Mutations in a minibinder against a Burkholderiales JAB domain-containing protein

The binder covers a surface of this JAB domain-containing protein where largely nonpolar strands are bordered by loops and a helix bearing charged side chains. All structures and effects on binding described here come from computational prediction, not laboratory measurement.

Target sequence: MIEPHTFELPGATWRIVFSIDVLRALDSHRQLGKRDREAVGQLFSPDLTRDEIVIDGATVLPPVNATCYGVVFSPEAARRERERYFAQGRHCVGIWHSHPEHAPSPSGIDLHLAADHARAARANLTGLVFVIVGKASFPDGLFVGVHDGEQLHRARLI

Starting binder sequence, 85 residues: MRTWDEDAEDANFFFTALFFLYRLYYPRGRRISERRRRNIERQARKYAKRAPPFAEDIYAAYNALMDGDFDRFLRLSRRFFRLFR

Backbone model:
Amino acid sequence: MIEPHTFELPGATWRIVFSIDVLRALDSHRQLGKRDREAVGQLFSPDLTRDEIVIDGATVLPPVNATCYGVVFSPEAARRERERYFAQGRHCVGIWHSHPEHAPSPSGIDLHLAADHARAARANLTGLVFVIVGKASFPDGLFVGVHDGEQLHRARLI
Amino acid sequence: MRTWDEDAEDANFFFTALFFLYRLYYPRGRRISERRRRNIERQARKYAKRAPPFAEDIYAAYNALMDGDFDRFLRLSRRFFRLFR
């Protein structure tokens, strides 16, 4: 049932591959129950030099404060986590968060994701992978994109 | 006092963002806006200050990318990433 998922941006020469372990971890955070809370975390890859960027790590960050429209996490906690994973040879490539929608759509999510991404990337870094975990089973419940600091570019399953 | 590993992770985070920016725009024939360019320059200075041992690498990669020297940019970025596995 679960196999690695490979995503590609239109016109790109590189791909994003989610390992089975990462897909299982993200799947476990789908907000299927009424009491399930929004979750947020970071994504990690062991090697950024290849045309396939394998994401083999997904973490959960403790939420801090709600801001007005998005997922909130401590920048310090995120940095400490990145340092721990970097010591193990892994590079932070982006963030993920869960959403209570059945399947994220690009039009309904673009504005919300842009605001959330801008807040999460407070350091104004660009080009990070952005993932939303919706209620639907994967792949339909998985949104994958890359935010350049101005626009969110959706990747397509291949 | 920050350790070498902490400085390396900060530099790696900046390089990662810059490498994704390259992949997103330049092979697709797109340009970033001047406002975005100035913002990225500010981030390069910020990260060079936070990670002094890597400041030359950070500036070299930023300048190569912004000058359109993509062969140099790719060499610098790949060499940097290989330092850490």

The binder's first helix lies across the site, supported by its second and fourth helices. Every mutation is in the binder, and each mutant is built on and compared with the running best, initially the starting design.

Introduced into the binder, E9L/Q43R gives a predicted affinity that is about the same. In the first helix, Leu9 gives up the glutamate's salt bridge to target Arg82 but still packs against Arg82, Glu83 and Phe86. In the second, Arg43 adds hydrogen bonds to target Asn124 and Thr126. Gains and losses may cancel, and neither mutation is kept.

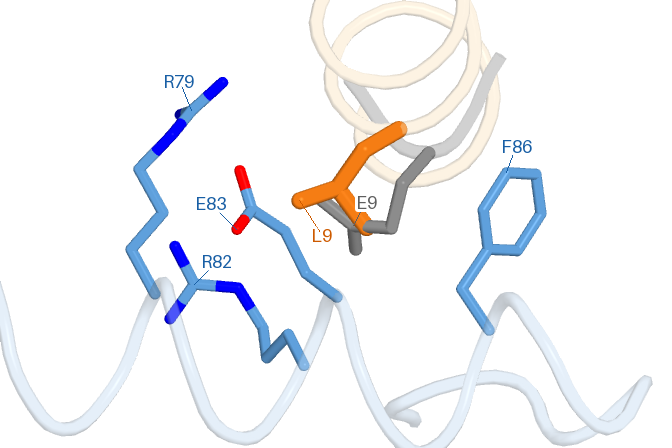
E9L beside target Arg79, Arg82, Glu83 and Phe86, with the old side chain gray, the new one orange and target residues blue. The close-ups each come from a single predicted structure, whose polar contacts are dashed; the text goes by what most predictions agree on, which may be fewer bonds.

The R36L mutation boosts predicted affinity for the target. Arg36, in the second helix, hydrogen-bonds to the backbone of target Asp148 and lies against Glu150, whereas leucine packs on both. Compact nonpolar packing seems to suit this loop despite its acidity. This mutant becomes the running best.

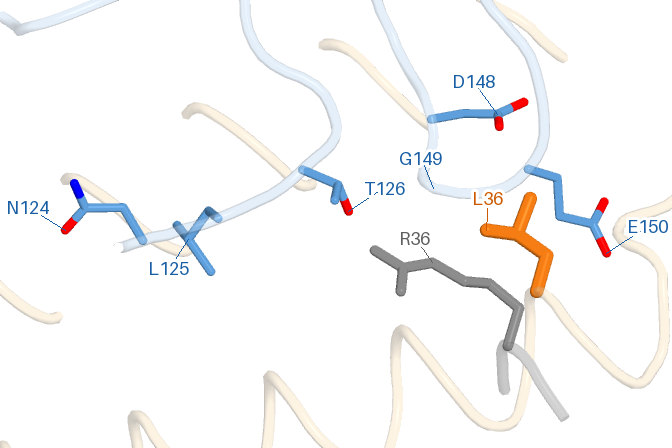
R36L beside target Asp148, Gly149 and Glu150.

D10P/A17Q in the binder likely makes it better than the running best. Pro10 abandons a salt bridge to target Arg79. Further along the first helix, Ala17 packs on target Leu125 and Leu128, while glutamine packs on Thr126 and Leu128 and hydrogen-bonds to the Thr126 backbone. Satisfying that backbone is a plausible source of the gain, although the mutations arrive together. Both are carried forward.

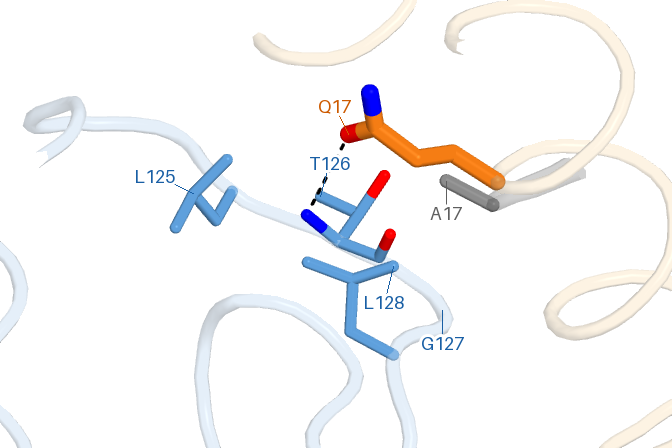
A17Q beside target Leu125, Thr126 and Leu128.

With F20L, modelled affinity for the target is maintained. Phe20, in the first helix, covers target Trp14, Val93, Gly127 and Val129; leucine reaches only Val93 and Gly127. A smaller hydrophobic residue apparently serves this patch adequately, but the running best keeps Phe20.

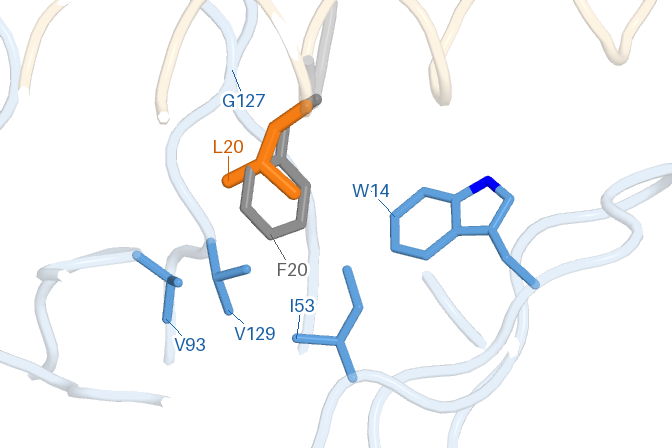
F20L beside target Trp14, Val93, Gly127 and Val129.

If Y25S is made, binding is likely to be poorer. Tyr25, late in the first helix, both packs on and hydrogen-bonds to target Asp148. Serine has a hydroxyl too, but is probably too short to deliver it and makes no lasting contact. Tyr25 stays.

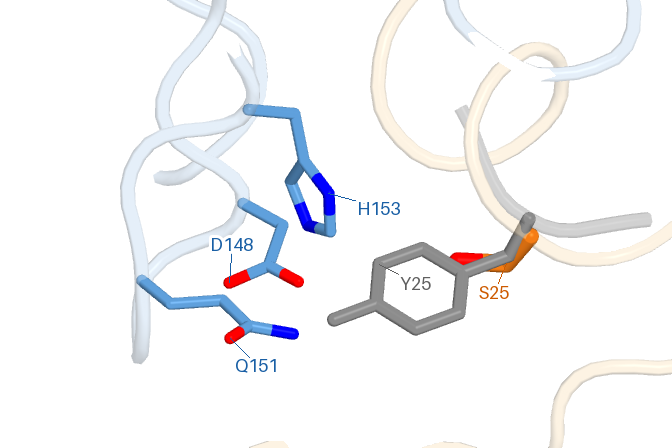
Y25S beside target Asp148, Gln151 and His153.

Introduced together, F19Y/K46E compromises predicted affinity. Phe19, in the first helix, only grazes target Leu48, whereas tyrosine packs on it and hydrogen-bonds to its backbone. Neither lysine nor glutamate at binder position 46 holds a steady contact. These contacts do not explain the decline, and the pair is dropped.

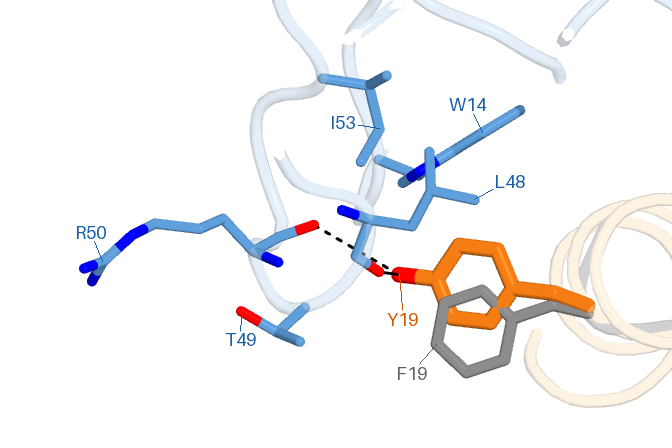
F19Y beside target Leu48, Thr49 and Arg50.

The R23Y/N39Y mutations sharply reduce predicted affinity. From the first helix, Arg23 packs on target Trp14 and Ile53 and makes backbone hydrogen bonds with Trp14 and Arg50. Tyrosine loses those bonds and settles against target Leu9, Ala12 and Trp14. In the second helix, Tyr39 gives up the asparagine's packing on target Asn124. Either loss could matter, and neither mutation is kept.

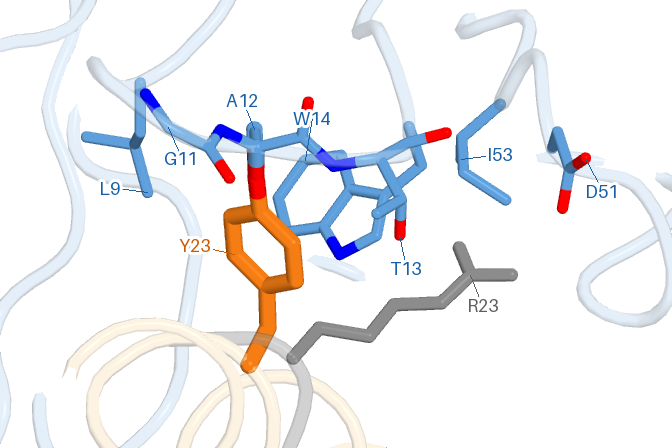
R23Y beside target Leu9, Ala12, Trp14 and Ile53.

L24W/S33R likely makes a far poorer binder than the running best. Leu24, in the first helix, fits against target Val146, Asp148 and His153. Tryptophan, perhaps too bulky, keeps His153 but turns to target Leu9, and neighboring binder Arg23 loses contacts. Arg33, in a binder loop, forfeits the serine's hydrogen bond to target Glu150. Both are discarded.

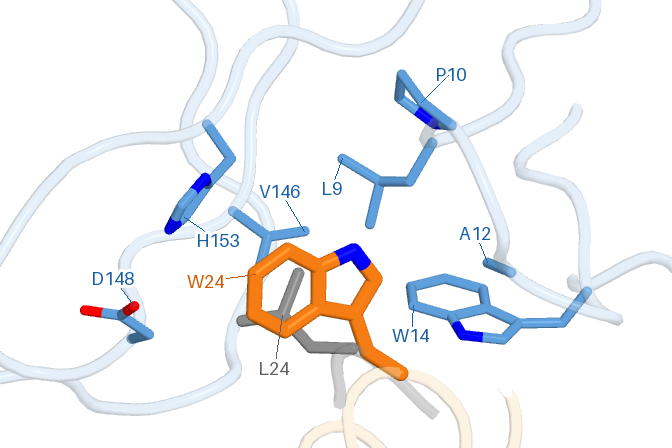
L24W beside target Leu9, Val146, Asp148 and His153.

With E9N, modelled affinity is greatly worsened. Glu9 packs along target Arg82, Glu83 and Phe86 and forms a salt bridge with Arg82. The shorter, neutral asparagine retains only Phe86, the binder shifts, and its Phe13 loses target Arg82 and Cys92. Since leucine was tolerated alongside Q43R, reaching Arg82 may matter more than charge alone. Glu9 stays.

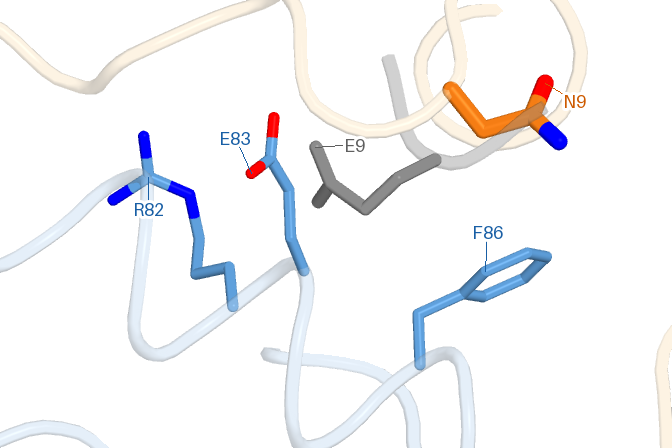
E9N beside target Arg82, Glu83 and Phe86.

If E9K/F20L is made, binding is likely to be much poorer. Lys9 packs on target Glu83 and Phe86 but loses Arg82, whose charge may repel it. Leu20 again misses target Trp14 and Val129. F20L alone was tolerated, which points to the lysine or to the combination. Neither is kept.

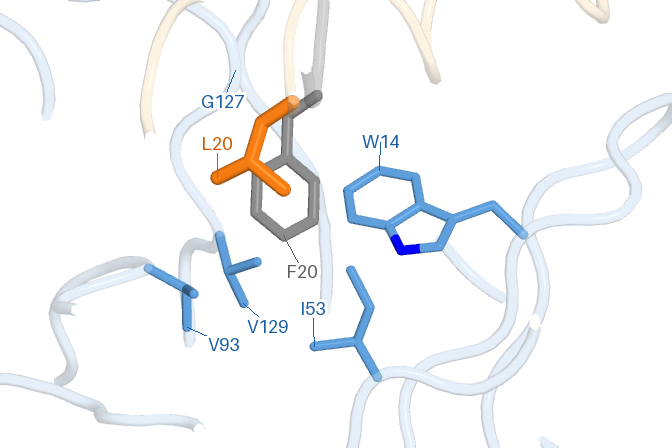
F20L beside target Trp14, Val93, Gly127 and Val129.

Introduced into the binder, L21R/Y47F gives a predicted affinity that is severely compromised. Leu21, in the first helix, skims target Gly127 and Asp148, while arginine hydrogen-bonds to the Thr126 backbone. Phe47, in the second helix, gains packing on target Leu125. However, binder Arg23, Arg28 and Leu36 each lose contact elsewhere, so disturbance of the wider interface may outweigh these additions. The pair is dropped.

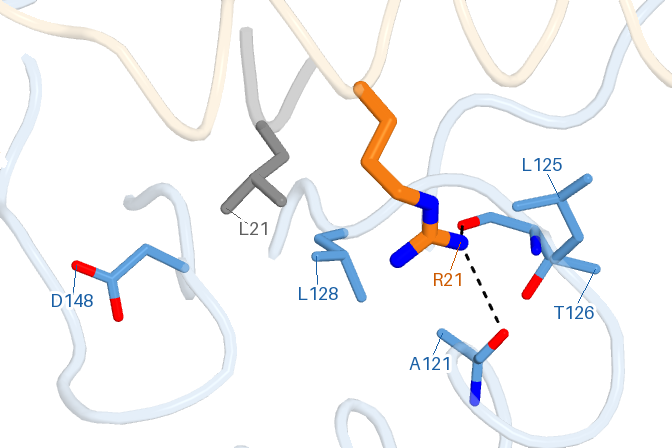
L21R beside target Leu125, Thr126 and Asp148.

The Q17H/R23Y mutations greatly weaken predicted affinity. His17 packs on target Leu125 and Leu128 but lacks the glutamine's bond to the Thr126 backbone. Tyr23 packs on target Trp14 and bonds to Asp51, again without the arginine's backbone bonds. Both mutants containing R23Y fare badly, implicating it without isolating it. Gln17 and Arg23 stay.

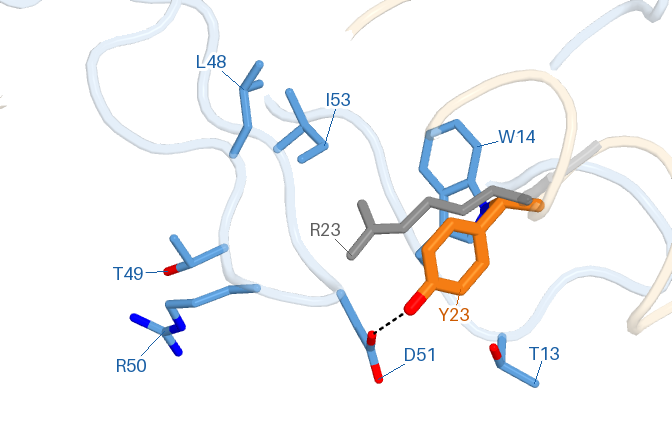
R23Y beside target Trp14, Arg50, Asp51 and Ile53.

F13G/R78N is likely a poorer binder than the running best. Phe13, in the first helix, packs on target Arg82, Cys92 and Leu128; glycine leaves them uncovered and may also loosen the helix. In the fourth helix, Asn78 only brushes target Thr49, against which the arginine packs. Neither is kept.

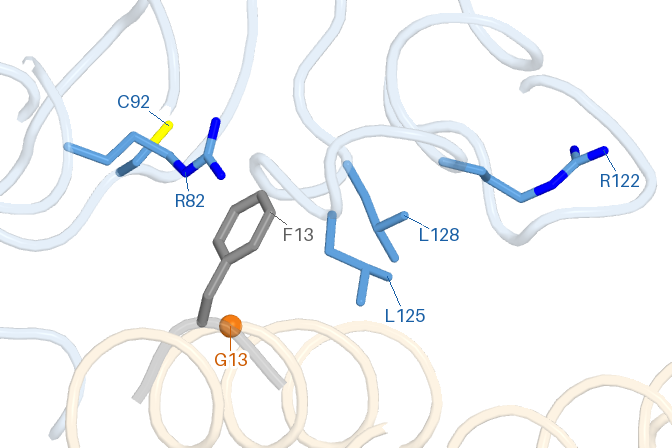
F13G beside target Arg82, Cys92 and Leu128.

With F13A/R28Q, modelled affinity is worsened. Alanine favors helices but likewise loses the ring's contacts, suggesting that position 13 needs bulk. In the loop after the first helix, Gln28 loses the arginine's hydrogen bond to the backbone of target Pro10 and most of its packing on Ala12, which may also contribute. The running best is unchanged.

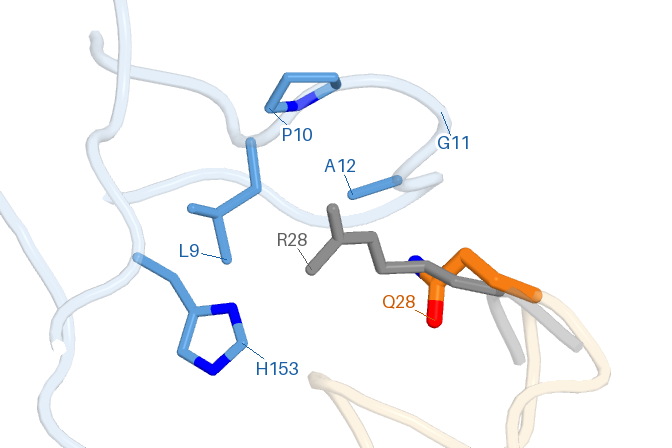
R28Q beside target Pro10, Gly11 and Ala12.

If N12D/Q43L is made, binding is likely to be better. Asp12, in the first helix, keeps the asparagine's packing on target Phe86 and hydrogen bond to His91, and now packs on His91 too. Leu43 lies against target Asn124, Leu125 and Thr126, a loop that glutamine scarcely reaches. Closer packing at either site could explain the gain, and both mutations enter the running best.

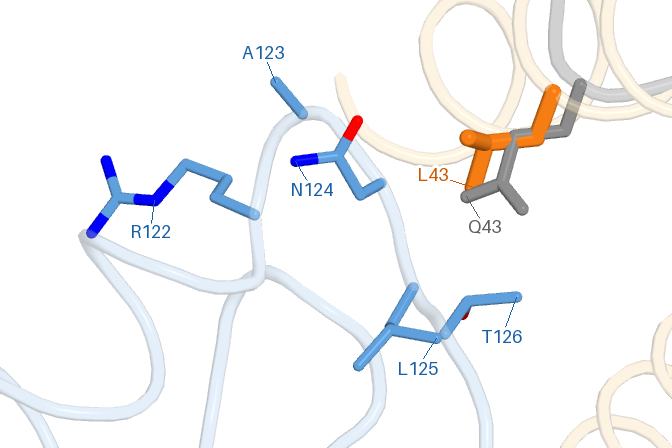
Q43L beside target Asn124, Leu125 and Thr126.

Introduced into the binder, P10D gives a predicted affinity that is essentially conserved. Proline has no steady target contact, and the restored aspartate only grazes target Arg79. This suggests that A17Q supplied the earlier gain, although the background now differs. Pro10 stays.

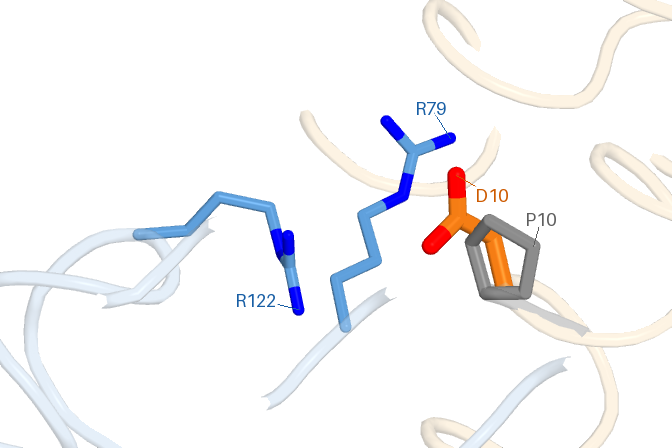
P10D beside target Arg79 and Arg122.

The E9I/F84L mutations compromise predicted affinity. Ile9 packs on target Glu83 and Phe86 but, like asparagine and lysine, loses Arg82. Near the binder's C-terminus, Leu84 packs on target Phe86 as the phenylalanine does. The loss of Arg82 is the likelier cause, though it is not isolated, and neither mutation is kept.

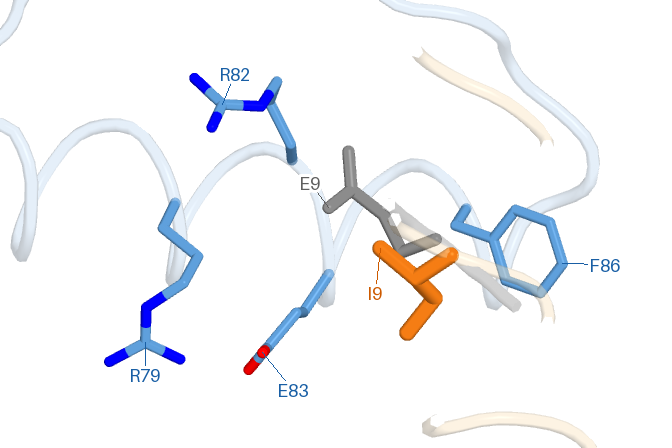
E9I beside target Arg82, Glu83 and Phe86.

The best design overall carries D10P/N12D/A17Q/R36L/Q43L. It is predicted to bind far better than the starting design, and its interface is modelled with confidence.

Final binder sequence: MRTWDEDAEPADFFFTQLFFLYRLYYPRGRRISERLRRNIERLARKYAKRAPPFAEDIYAAYNALMDGDFDRFLRLSRRFFRLFR

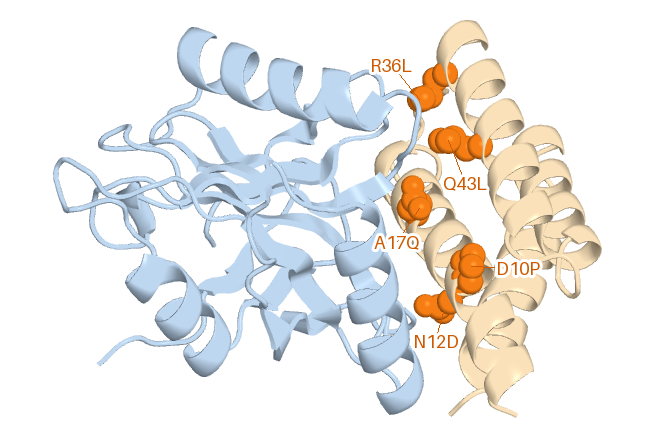
The final complex, with the target pale blue, the binder pale orange and side chains that differ from the start as orange spheres.

For this target, the predictions favor a helix that lays hydrophobic side chains on the strands and polar ones on their borders. The binder's nonpolar core of contacts comprises a bulky Phe13 against target Cys92 and Leu128, phenylalanine or leucine at position 20 over target Val93, and Leu24 against target Val146 and His153. Around it, the predictions favor binder Glu9 reaching target Arg82, Gln17 and Arg23 bonding to the target backbone, and Tyr25 meeting target Asp148. Binder Leu36 suits the target's Asp148 and Glu150 loop, while Asp12 and Leu43 are favored as a pair, against target His91 and Leu125 respectively. Position 10 appears to matter little.

The predictions disfavor residues at position 9 that lose contact with target Arg82, and serine at 25. On the weaker evidence of paired mutations, they also disfavor small residues at 13, tyrosine at 23 and tryptophan at 24. An added hydrogen bond does not by itself promise stronger predicted binding, particularly when established contacts are lost with it.